Mutating an antibody Fv against an SCP2 domain protein

The target is an SCP2 domain protein from Halobacteria: MSIAFPSEGDEWIEMYGELLDDNDDYTEAGSGWGVGFNGDFVFIIEPDDAYDGDPLYFFLGLEDGSCTDAYQVADPDDEEYGFIFRGPYSNWKRLFQGELGPVDGMMSGEFDIEGDMQKILQYSQAAVEMTETGRDIDTDFEY

The starting Fv, numbered sequentially along each of its VH and VL chains: VH: QVQLVESGAEVKKPGSSVKVSCKASGGISKADMYSWVRQAPGRGLEWMGRFIPILDTANYAQNFPGRVTITADKSTSTVYMELRSLTSDDTAVYYCAREKILKGLDVWGQGTMVTVSS VL: AIRMTQSPSTLSASVGDRVTITCRASQTVFRRLAWYQQKPGKAPKLLIYDASSLQSGVPSRFSGSGSGTEFTLTISSLQPDDFATYYCQQYDPMIPSTFGQGTRLEIK

Here is the predicted structure of the unmutated complex.
């Protein structure tokens, strides 16, 4: 069953969290993440030429190769997190359709990262597995 | 398209230092890293270290303890490798190479011969 | 440091042969494994990255496989231009990189 994105964003991020927690490759690559520091993320889907609606915010709890939480939030300021991954809707679509690599997107500036970049690079394989997980969702990209 | 042009061959005495330069056409991108790899005559490839522009820092192979420094000058688009306390075992061709985080060393310089002899 | 061990050290083969070179890592490197070809007097040339992805301009007779600790480079039908030395390399931005010791592919 496909999940509409962005209109079913809460269903989408919940499915993403379940699949990520069940992804053995992510479990291995993410080992150590968030141990001794706040490894939680907020994903920000920004409007662009294709999508002129409100921004979407996803909270993602990540610790030691596990996904502990995944839900859509109305205001990221109500959450405690260590990292932000922000980009326009069209770049999120390209990422999850296999047209943009996660590391390439971060390095080119097509996505903005806030947080400890040394940690991000140290766990770059985990970023690959997180992206592959999103690509496994049967997503109906509405825009 | 990125091209890497290294400085010319050098002859050095034991105990001295050498600093090899590597100019990156198109500039030093935060999306890239730059590795130094050496090869003694008749021997295999030996990775020495890399510069990581987005972090403005480098990391090094353990078998050059304290002897290697890799730096960059973004204004001149040049990466440098300095090897100190030279011995004859350091006689080798020194390559710089552009490193992609997920794609390895896809562009190589022509190599710089460094000969260490008394 | 992650040790990379290639086998065999030397391989003799004839034009048209299928050849396989193996690379073993001392710990998992996931898919962060590249293969290089080097001819005498020349810089190495990237053939395969991400364990199995073919670099642009490399003939399709080259292929790579494996993940974790065991990796293979295969040349499906050896051509005269393929006699060279081959190296594997593990690469991670925050871990010192290492090359295998090399495999010299010689004409039989």
């Amino acid at each position: 069953m496909s999940i509409a994105f962005p209109s079913e964003g809460d269903e989408w991020i919940e499915m993403y969290g379940e699949l990520l927690d069940d992804n053995d490759d992510y479990t291995e690559a993410g080992s150590g993440w968030g141990v001794g520091f706040n490894g939680d993320f907020v994903f920000i889907i920004e409007p662009d030429d294709a999508y002129d609606g409100d921004p979407l915010y996803f909270f993602l709890g990540l610790e030691d190769g596990s996904c502990t939480d995944a839900y859509q939030v109305a205001d990221p300021d109500d959450e405690e997190y260590g990292f932000i991954f922000r980009g326009p809707y069209s770049n999120w679509k390209r990422l999850f359709q296999g047209e943009l690599g996660p590391v390439d997107g971060m390095m080119s500036g097509e996505f903005d990262i806030e947080g400890d970049m040394q940690k991000i690079l140290q766990y770059s394989q985990a970023a690959v597995e997180m992206t592959e997980t999103g690509r496994d969702i049967d997503t109906d990209f509405e825009y | 398209q990125v091209q890497l042009v290294e400085s010319g061959a050098e002859v050095k005495k034991p105990g001295s230092s050498v600093k090899v330069s590597c100019k990156a056409s198109g500039g030093i991108s935060k999306a890239d890293m730059y590795s130094w790899v050496r090869q003694a005559p008749g021997r295999g490839l030996e990775w020495m270290g890399r510069f990581i522009p987005i972090l403005d820092t480098a990391n090094y192979a353990q078998n050059f303890p304290g002897r290697v420094t890799i730096t960059a000058d973004k204004s001149t688009s040049t990466v440098y490798m300095e090897l100190r306390s030279l011995t004859s075992d350091d006689t080798a061709v020194y390559y710089c190479a552009r490193e992609k985080i997920l794609k390895g060393l896809d562009v190589w310089g022509q190599g710089t011969m460094v000969t260490v002899s008394s | 440091a992650i040790r990379m061990t290639q086998s065999p050290s030397t391989l003799s083969a004839s034009v048209g042969d299928r050849v396989t070179i193996t690379c073993r890592a001392s710990q998992t490197v996931f898919r962060r494994l590249a293969w290089y070809q080097q001819k005498p007097g020349k810089a190495p040339k990237l053939l395969i990255y991400d364990a199995s992805s073919l670099q642009s301009g490399v003939p399709s007779r080259f292929s790579g496989s494996g993940s974790g600790t065991e990796f293979t480079l295969t040349i499906s039908s050896l051509q005269p231009d393929d006699f060279a030395t081959y190296y594997c390399q593990q690469y991670d931005p925050m871990i010192p990189s290492t090359f295998g010791q090399g495999t010299r592919l010689e004409i039989k």

Every structure and binding outcome here is a computed prediction, not a measurement.

1. What happens when the starting design takes VH Ile54Val/Ile101Val/Lys103Arg? Result: predicted binding is stronger, and this variant becomes the incumbent, the design on which further mutations are made. In CDR-H2, Val54 still lies against target Met107 and Met117. In CDR-H3, Val101 keeps target Val103 but lets go of Met107, and Arg103 has no steady partner where lysine grazed target Asp104. These contacts do not explain the gain, and no single mutation can take the credit.

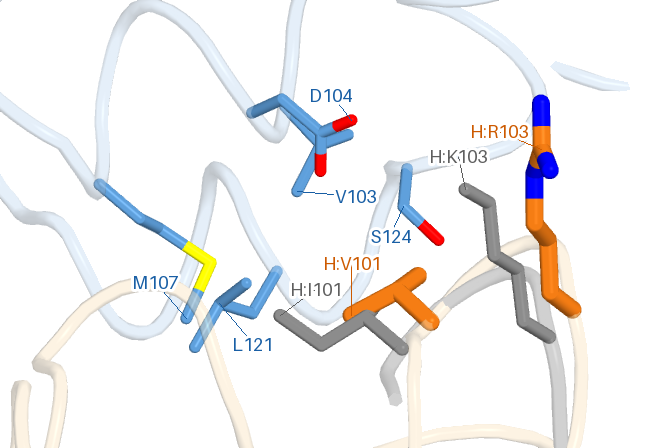
VH Ile101Val/Lys103Arg near target Val103, Asp104 and Met107, with old side chains gray, new ones orange and target residues blue. Throughout, dashed lines are the polar contacts of just the one model drawn; some don't hold up in repeat predictions, and the text doesn't count them.

2. What does VH Leu102Arg do in CDR-H3? Result: the variant scores far below the incumbent. Leucine rests on target Val128, whereas with arginine the Fv cannot be placed reliably. A charged group is probably costly beside this nonpolar surface.

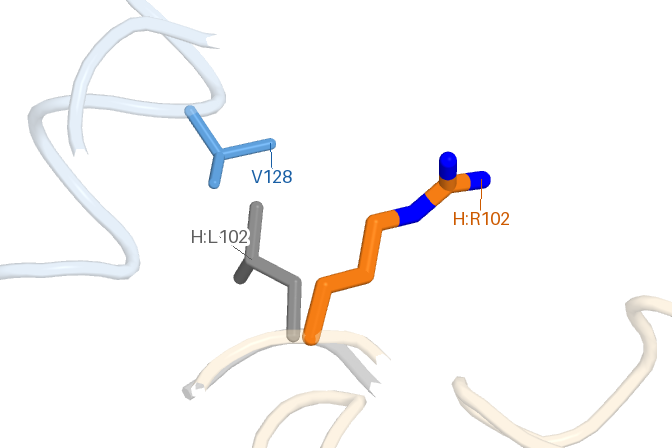
VH Leu102Arg beside target Val128, with the variant overlaid on the earlier design's pose.

3. How does VL Phe30Leu, in CDR-L1, fare? Result: predicted binding is about the same, and the incumbent stays. Phenylalanine covers target Glu28, Ala29 and Gln125, while the smaller leucine only brushes Glu28 and Gln125. Elsewhere, VH Val101 gains target Met107, VH Val54 loses target Met117 and VL Pro93 loses target Leu121. The contacts leave it unclear why these losses cost so little.

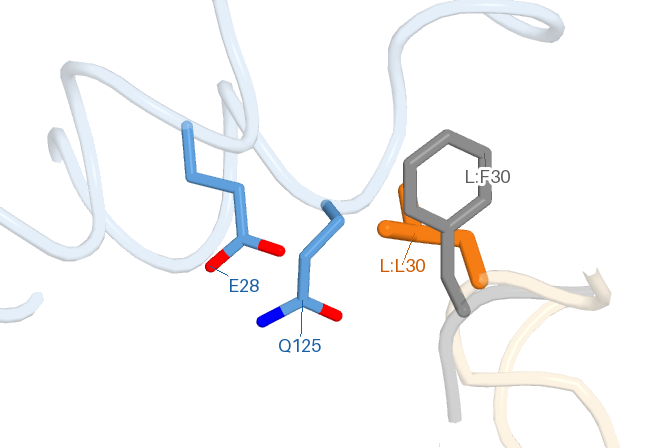
VL Phe30Leu near target Glu28 and Gln125, with the old binder overlaid on the new pose.

4. What follows from VL Pro93Arg in CDR-L3? Result: the modelled interaction gets much weaker. Proline sits against target Leu121, and the arginine variant finds no dependable binding position. The mutation may both loosen the loop and push a long, charged side chain toward a hydrophobic residue.

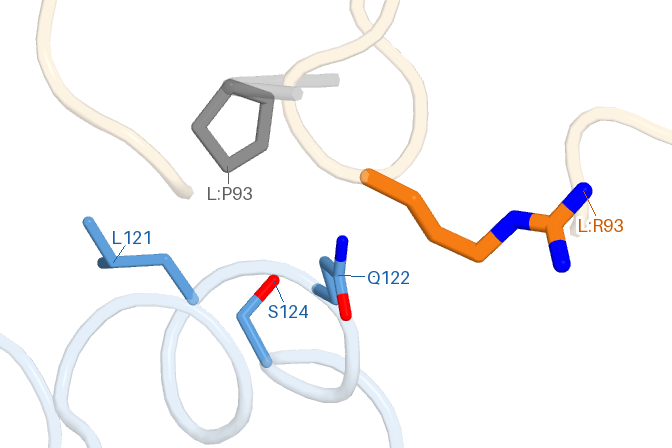
VL Pro93Arg near target Leu121, Gln122 and Ser124, with the variant overlaid on the earlier design's pose.

5. What if VH Lys30Met is combined with VL Phe30Lys/Arg32Thr? Result: the design is predicted to bind far worse. In the incumbent, VH Lys30 skims target Met107, VL Phe30 covers target Glu28, Ala29 and Gln125, and VL Arg32 hydrogen-bonds to target Ser124 while leaning on Gln125. The variant has no trustworthy pose. Disrupting the CDR-L1 contacts is a plausible cause, but the mutations cannot be judged separately.

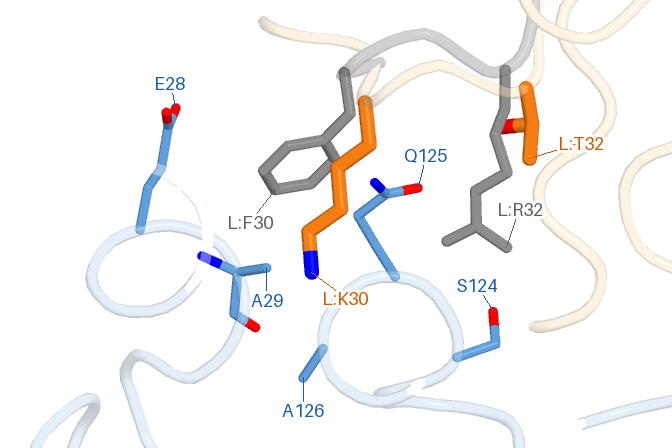
VL Phe30Lys/Arg32Thr near target Glu28, Ala29, Ser124 and Gln125, with the variant overlaid on the earlier design's pose.

6. Where does VH Ile52Val with VL Thr28Ser/Phe30Leu leave the design? Result: it underperforms the incumbent in silico. VH position 52 still grazes target Leu121, VL position 28 still grazes target Glu28, and VL Leu30 here keeps phenylalanine's partners. Each side chain shrinks, which may loosen the fit, but the contacts reveal no clear cause.

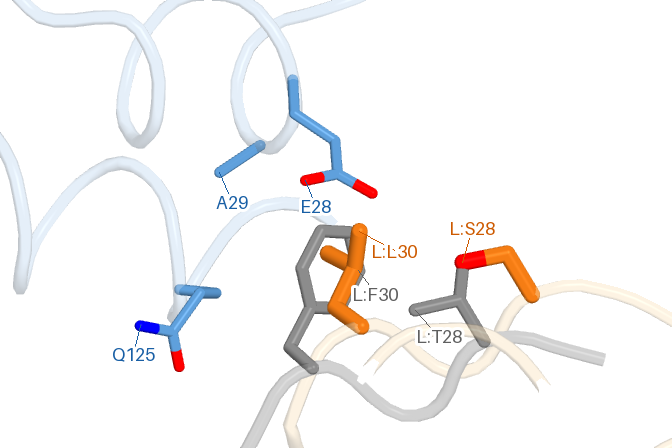
VL Thr28Ser/Phe30Leu with target Glu28, Ala29 and Gln125.

7. How does the interface respond to VL Phe30Trp? Result: the modelled interaction gets stronger, making this the new incumbent. Tryptophan retains target Glu28, Ala29 and Gln125 and extends to Asp25. Its larger ring system probably covers more of this helical surface, where even acidic residues offer carbon atoms to rest on. Meanwhile, VH Val101 picks up target Met107 and VH Leu102 leaves target Val128.

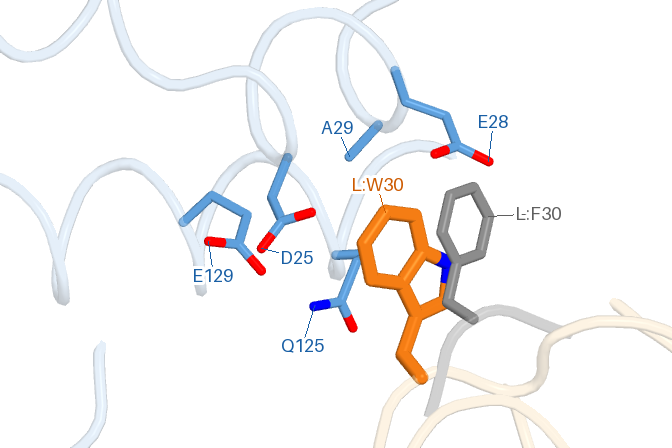
VL Phe30Trp with target Asp25, Glu28, Ala29 and Gln125.

8. With VL Trp30 in place, what does VH Leu102Arg do? Result: predicted binding is weaker. Leucine's nonpolar contact, now with target Val103, gives way to a hydrogen bond from arginine to target Gln125. The new bond apparently does not repay the lost hydrophobic packing.

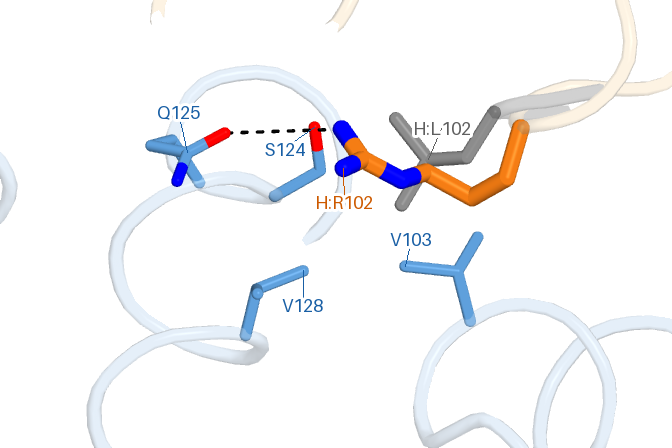
VH Leu102Arg with target Val103, Ser124, Gln125 and Val128.

9. What comes of VL Arg32Lys, in CDR-L1? Result: it scores far below the incumbent. Lysine keeps the hydrogen bond to target Ser124 and also touches Gln125. Elsewhere, VH Leu102 gains target Val128 and VL Arg31 forms a salt bridge with target Glu129, but VH Val101 loses target Met107 and VH Arg103 loses the salt bridge it makes to target Asp104 in the incumbent. Positive charge alone seems insufficient; arginine's flat guanidinium group may help seat the whole Fv.

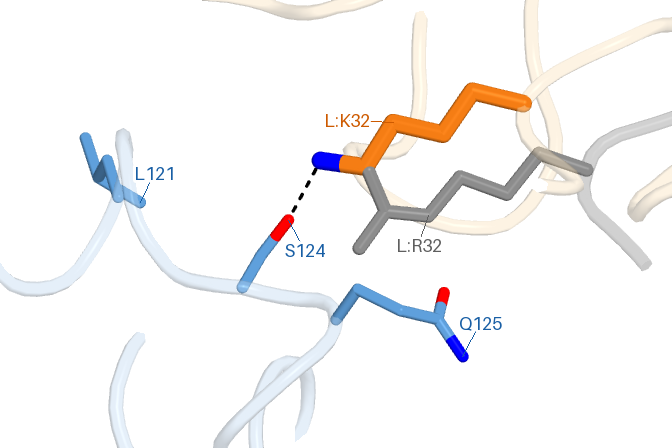
VL Arg32Lys with target Leu121, Ser124 and Gln125.

10. What is the effect of VH Val101Phe in CDR-H3? Result: the variant outperforms the incumbent in silico and replaces it. Phenylalanine holds on to target Val103 and Met107 and also reaches Leu121. The ring probably fills a hydrophobic patch that valine only partly covers.

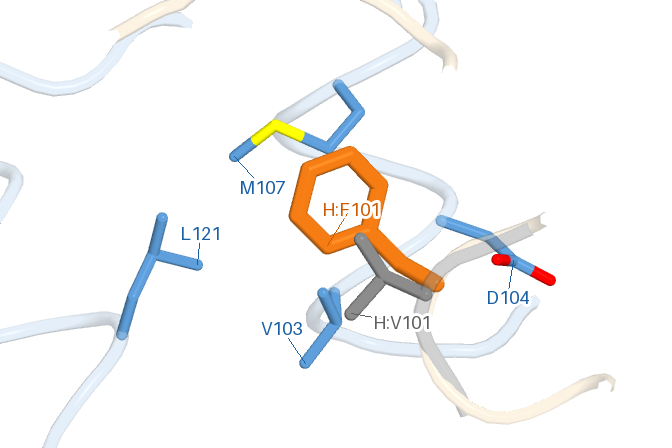
VH Val101Phe with target Val103, Met107 and Leu121.

11. How does VH Phe101Leu/Leu102Trp perform together with VL Arg32Val? Result: predicted binding is much weaker. The mutations replace the ring spanning target Val103, Met107 and Leu121, enlarge the leucine on Val103, and remove the arginine that now hydrogen-bonds to target Ser124 and Gln125. No reliable complex emerges, and any of these changes could contribute.

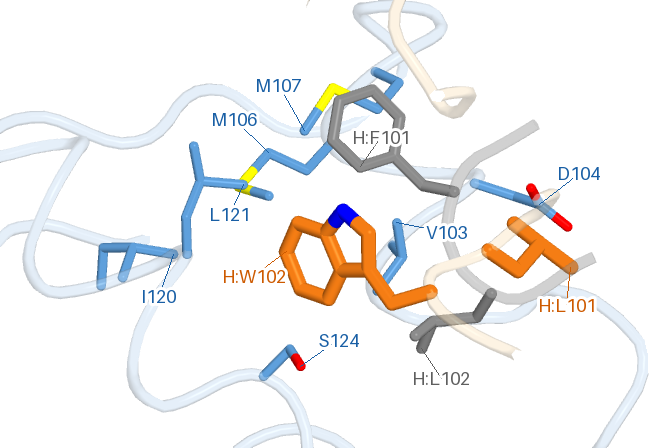
VH Phe101Leu/Leu102Trp with target Val103, Met107, Leu121 and Ser124.

12. What happens with VL Trp30Phe now that VH Phe101 is present? Result: the design is predicted to bind much worse. Phenylalanine keeps only target Gln125, giving up Asp25, Glu28 and Ala29. This supports the inference that tryptophan's breadth matters here, beyond simply being aromatic.

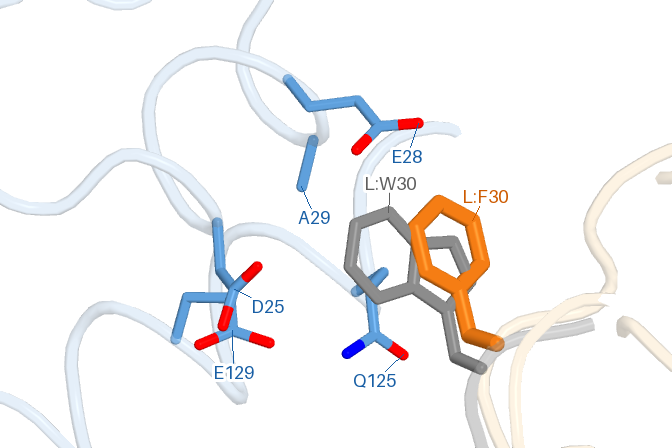
VL Trp30Phe with target Asp25, Glu28, Ala29 and Gln125.

13. How does VH Leu102Phe compare? Result: the modelled interaction gets weaker. The ring retains target Val103 and adds Ser124, but the neighbouring VH Arg103 loses its salt bridge to target Asp104. The added bulk may shift CDR-H3 unfavorably, though the broken bridge need not itself be the cause.

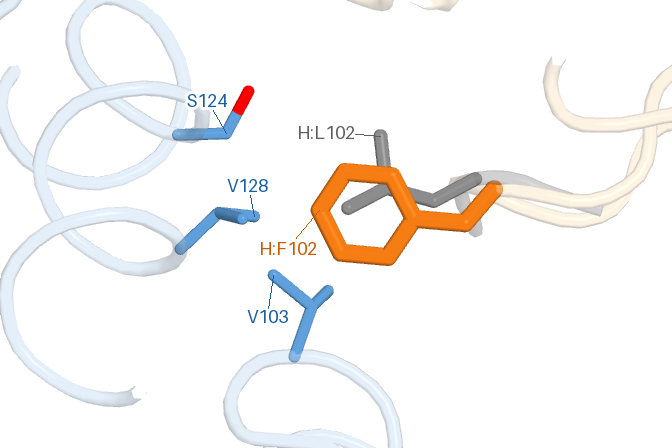
VH Leu102Phe with target Val103, Ser124 and Val128.

14. What does VL Arg32Met change? Result: the variant underperforms in silico by a wide margin. Arginine lies along target Ser124 and Gln125 and hydrogen-bonds to both, whereas methionine merely brushes Gln125. A long side chain without the guanidinium group appears a poor match for this polar spot.

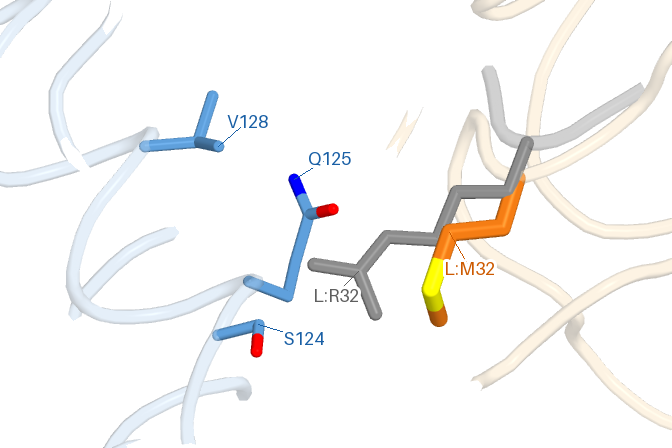
VL Arg32Met with target Ser124, Gln125 and Val128.

15. What if VH Ala31Ser/Leu102Arg accompanies VL Trp30Phe? Result: the combination scores far below the incumbent. Beforehand, VH Ala31 in CDR-H1 touches target Met107, VH Leu102 meets target Val103, and VL Trp30 spans target Asp25, Glu28, Ala29 and Gln125. Afterward, the Fv's placement is uncertain. Leu102Arg and Trp30Phe are each unfavorable alone in earlier trials, so little can be concluded about Ala31Ser.

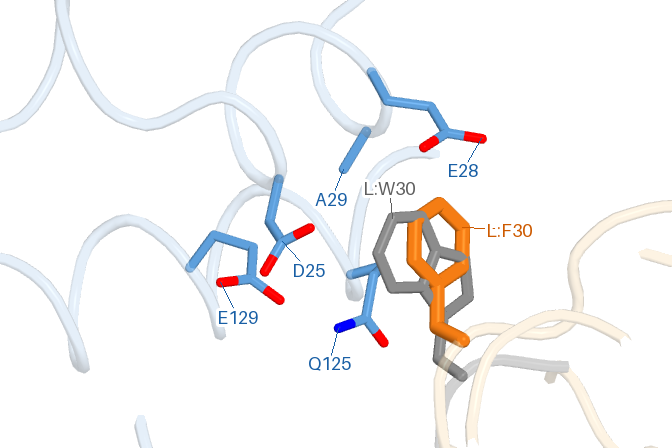
VL Trp30Phe near target Asp25, Glu28, Ala29, Gln125 and Glu129.

16. How does VH Leu102Arg behave alone, next to VH Phe101? Result: it is predicted to bind worse. Arginine lies against target Val128 instead of Val103. VH Phe101 trades target Met107 and Leu121 for Ser124 and Val128, and VH Ala31 slips from target Met107 to Ser108. Accommodating the charge seems to pull VH away from its hydrophobic partners.

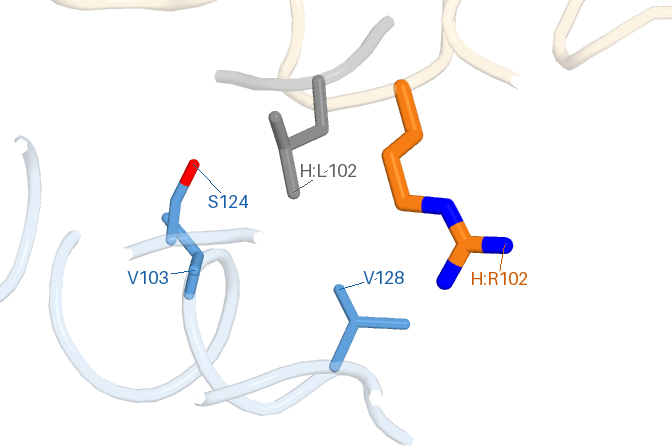
VH Leu102Arg with target Val103, Ser124 and Val128.

17. What follows from VH Arg103Gln in CDR-H3? Result: predicted binding is essentially unchanged, and the incumbent is kept. Arginine's salt bridge to target Asp104 becomes a faint touch from glutamine. The bridge probably adds little net benefit, as is common when water competes for charged groups.

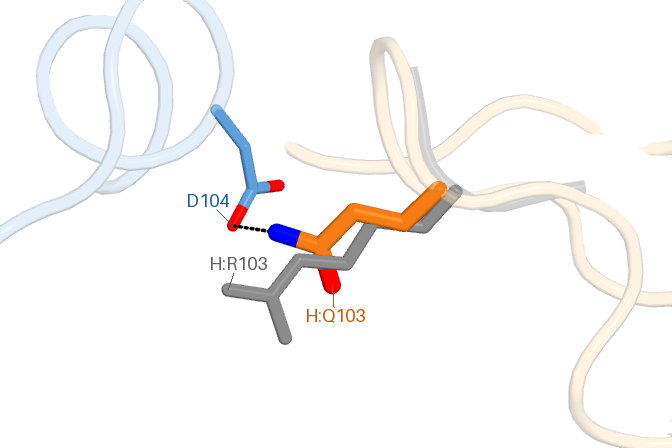
VH Arg103Gln with target Asp104.

The best design overall comes from trial 10 and scores far above the start. It carries VH Ile54Val/Ile101Phe/Lys103Arg and VL Phe30Trp, and its interface is predicted with confidence.

Its sequence: VH: QVQLVESGAEVKKPGSSVKVSCKASGGISKADMYSWVRQAPGRGLEWMGRFIPVLDTANYAQNFPGRVTITADKSTSTVYMELRSLTSDDTAVYYCAREKFLRGLDVWGQGTMVTVSS VL: AIRMTQSPSTLSASVGDRVTITCRASQTVWRRLAWYQQKPGKAPKLLIYDASSLQSGVPSRFSGSGSGTEFTLTISSLQPDDFATYYCQQYDPMIPSTFGQGTRLEIK

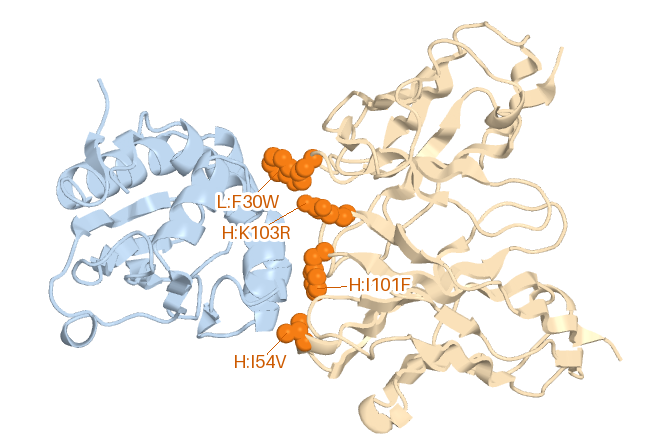
The final complex, with the target pale blue, the binder pale orange and the side chains that differ from the start as orange spheres.

What, then, does this target want from a binder? The predictions favor hydrophobic cover over target Val103, Met107, Met117 and Leu121. An aromatic ring at VH 101 and a leucine at VH 102 suit this patch. VH Ala31, Val54 and Leu55 and VL Met94 also rest on it, although none is tested alone. In CDR-L1, the predictions favor a broad tryptophan at VL 30, across target Asp25, Glu28, Ala29 and Gln125, and an arginine at VL 32, hydrogen-bonded to target Ser124 and Gln125. VH 103 is more forgiving, accepting glutamine about as well as arginine.

The predictions argue against arginine or phenylalanine at VH 102, arginine in place of VL Pro93, a smaller ring at VL 30, and replacing VL Arg32, even with lysine. Extra bulk is favored where it extends a residue's existing contacts, as at VH 101 and VL 30, but VH 102 shows that a new contact alone does not guarantee stronger predicted binding.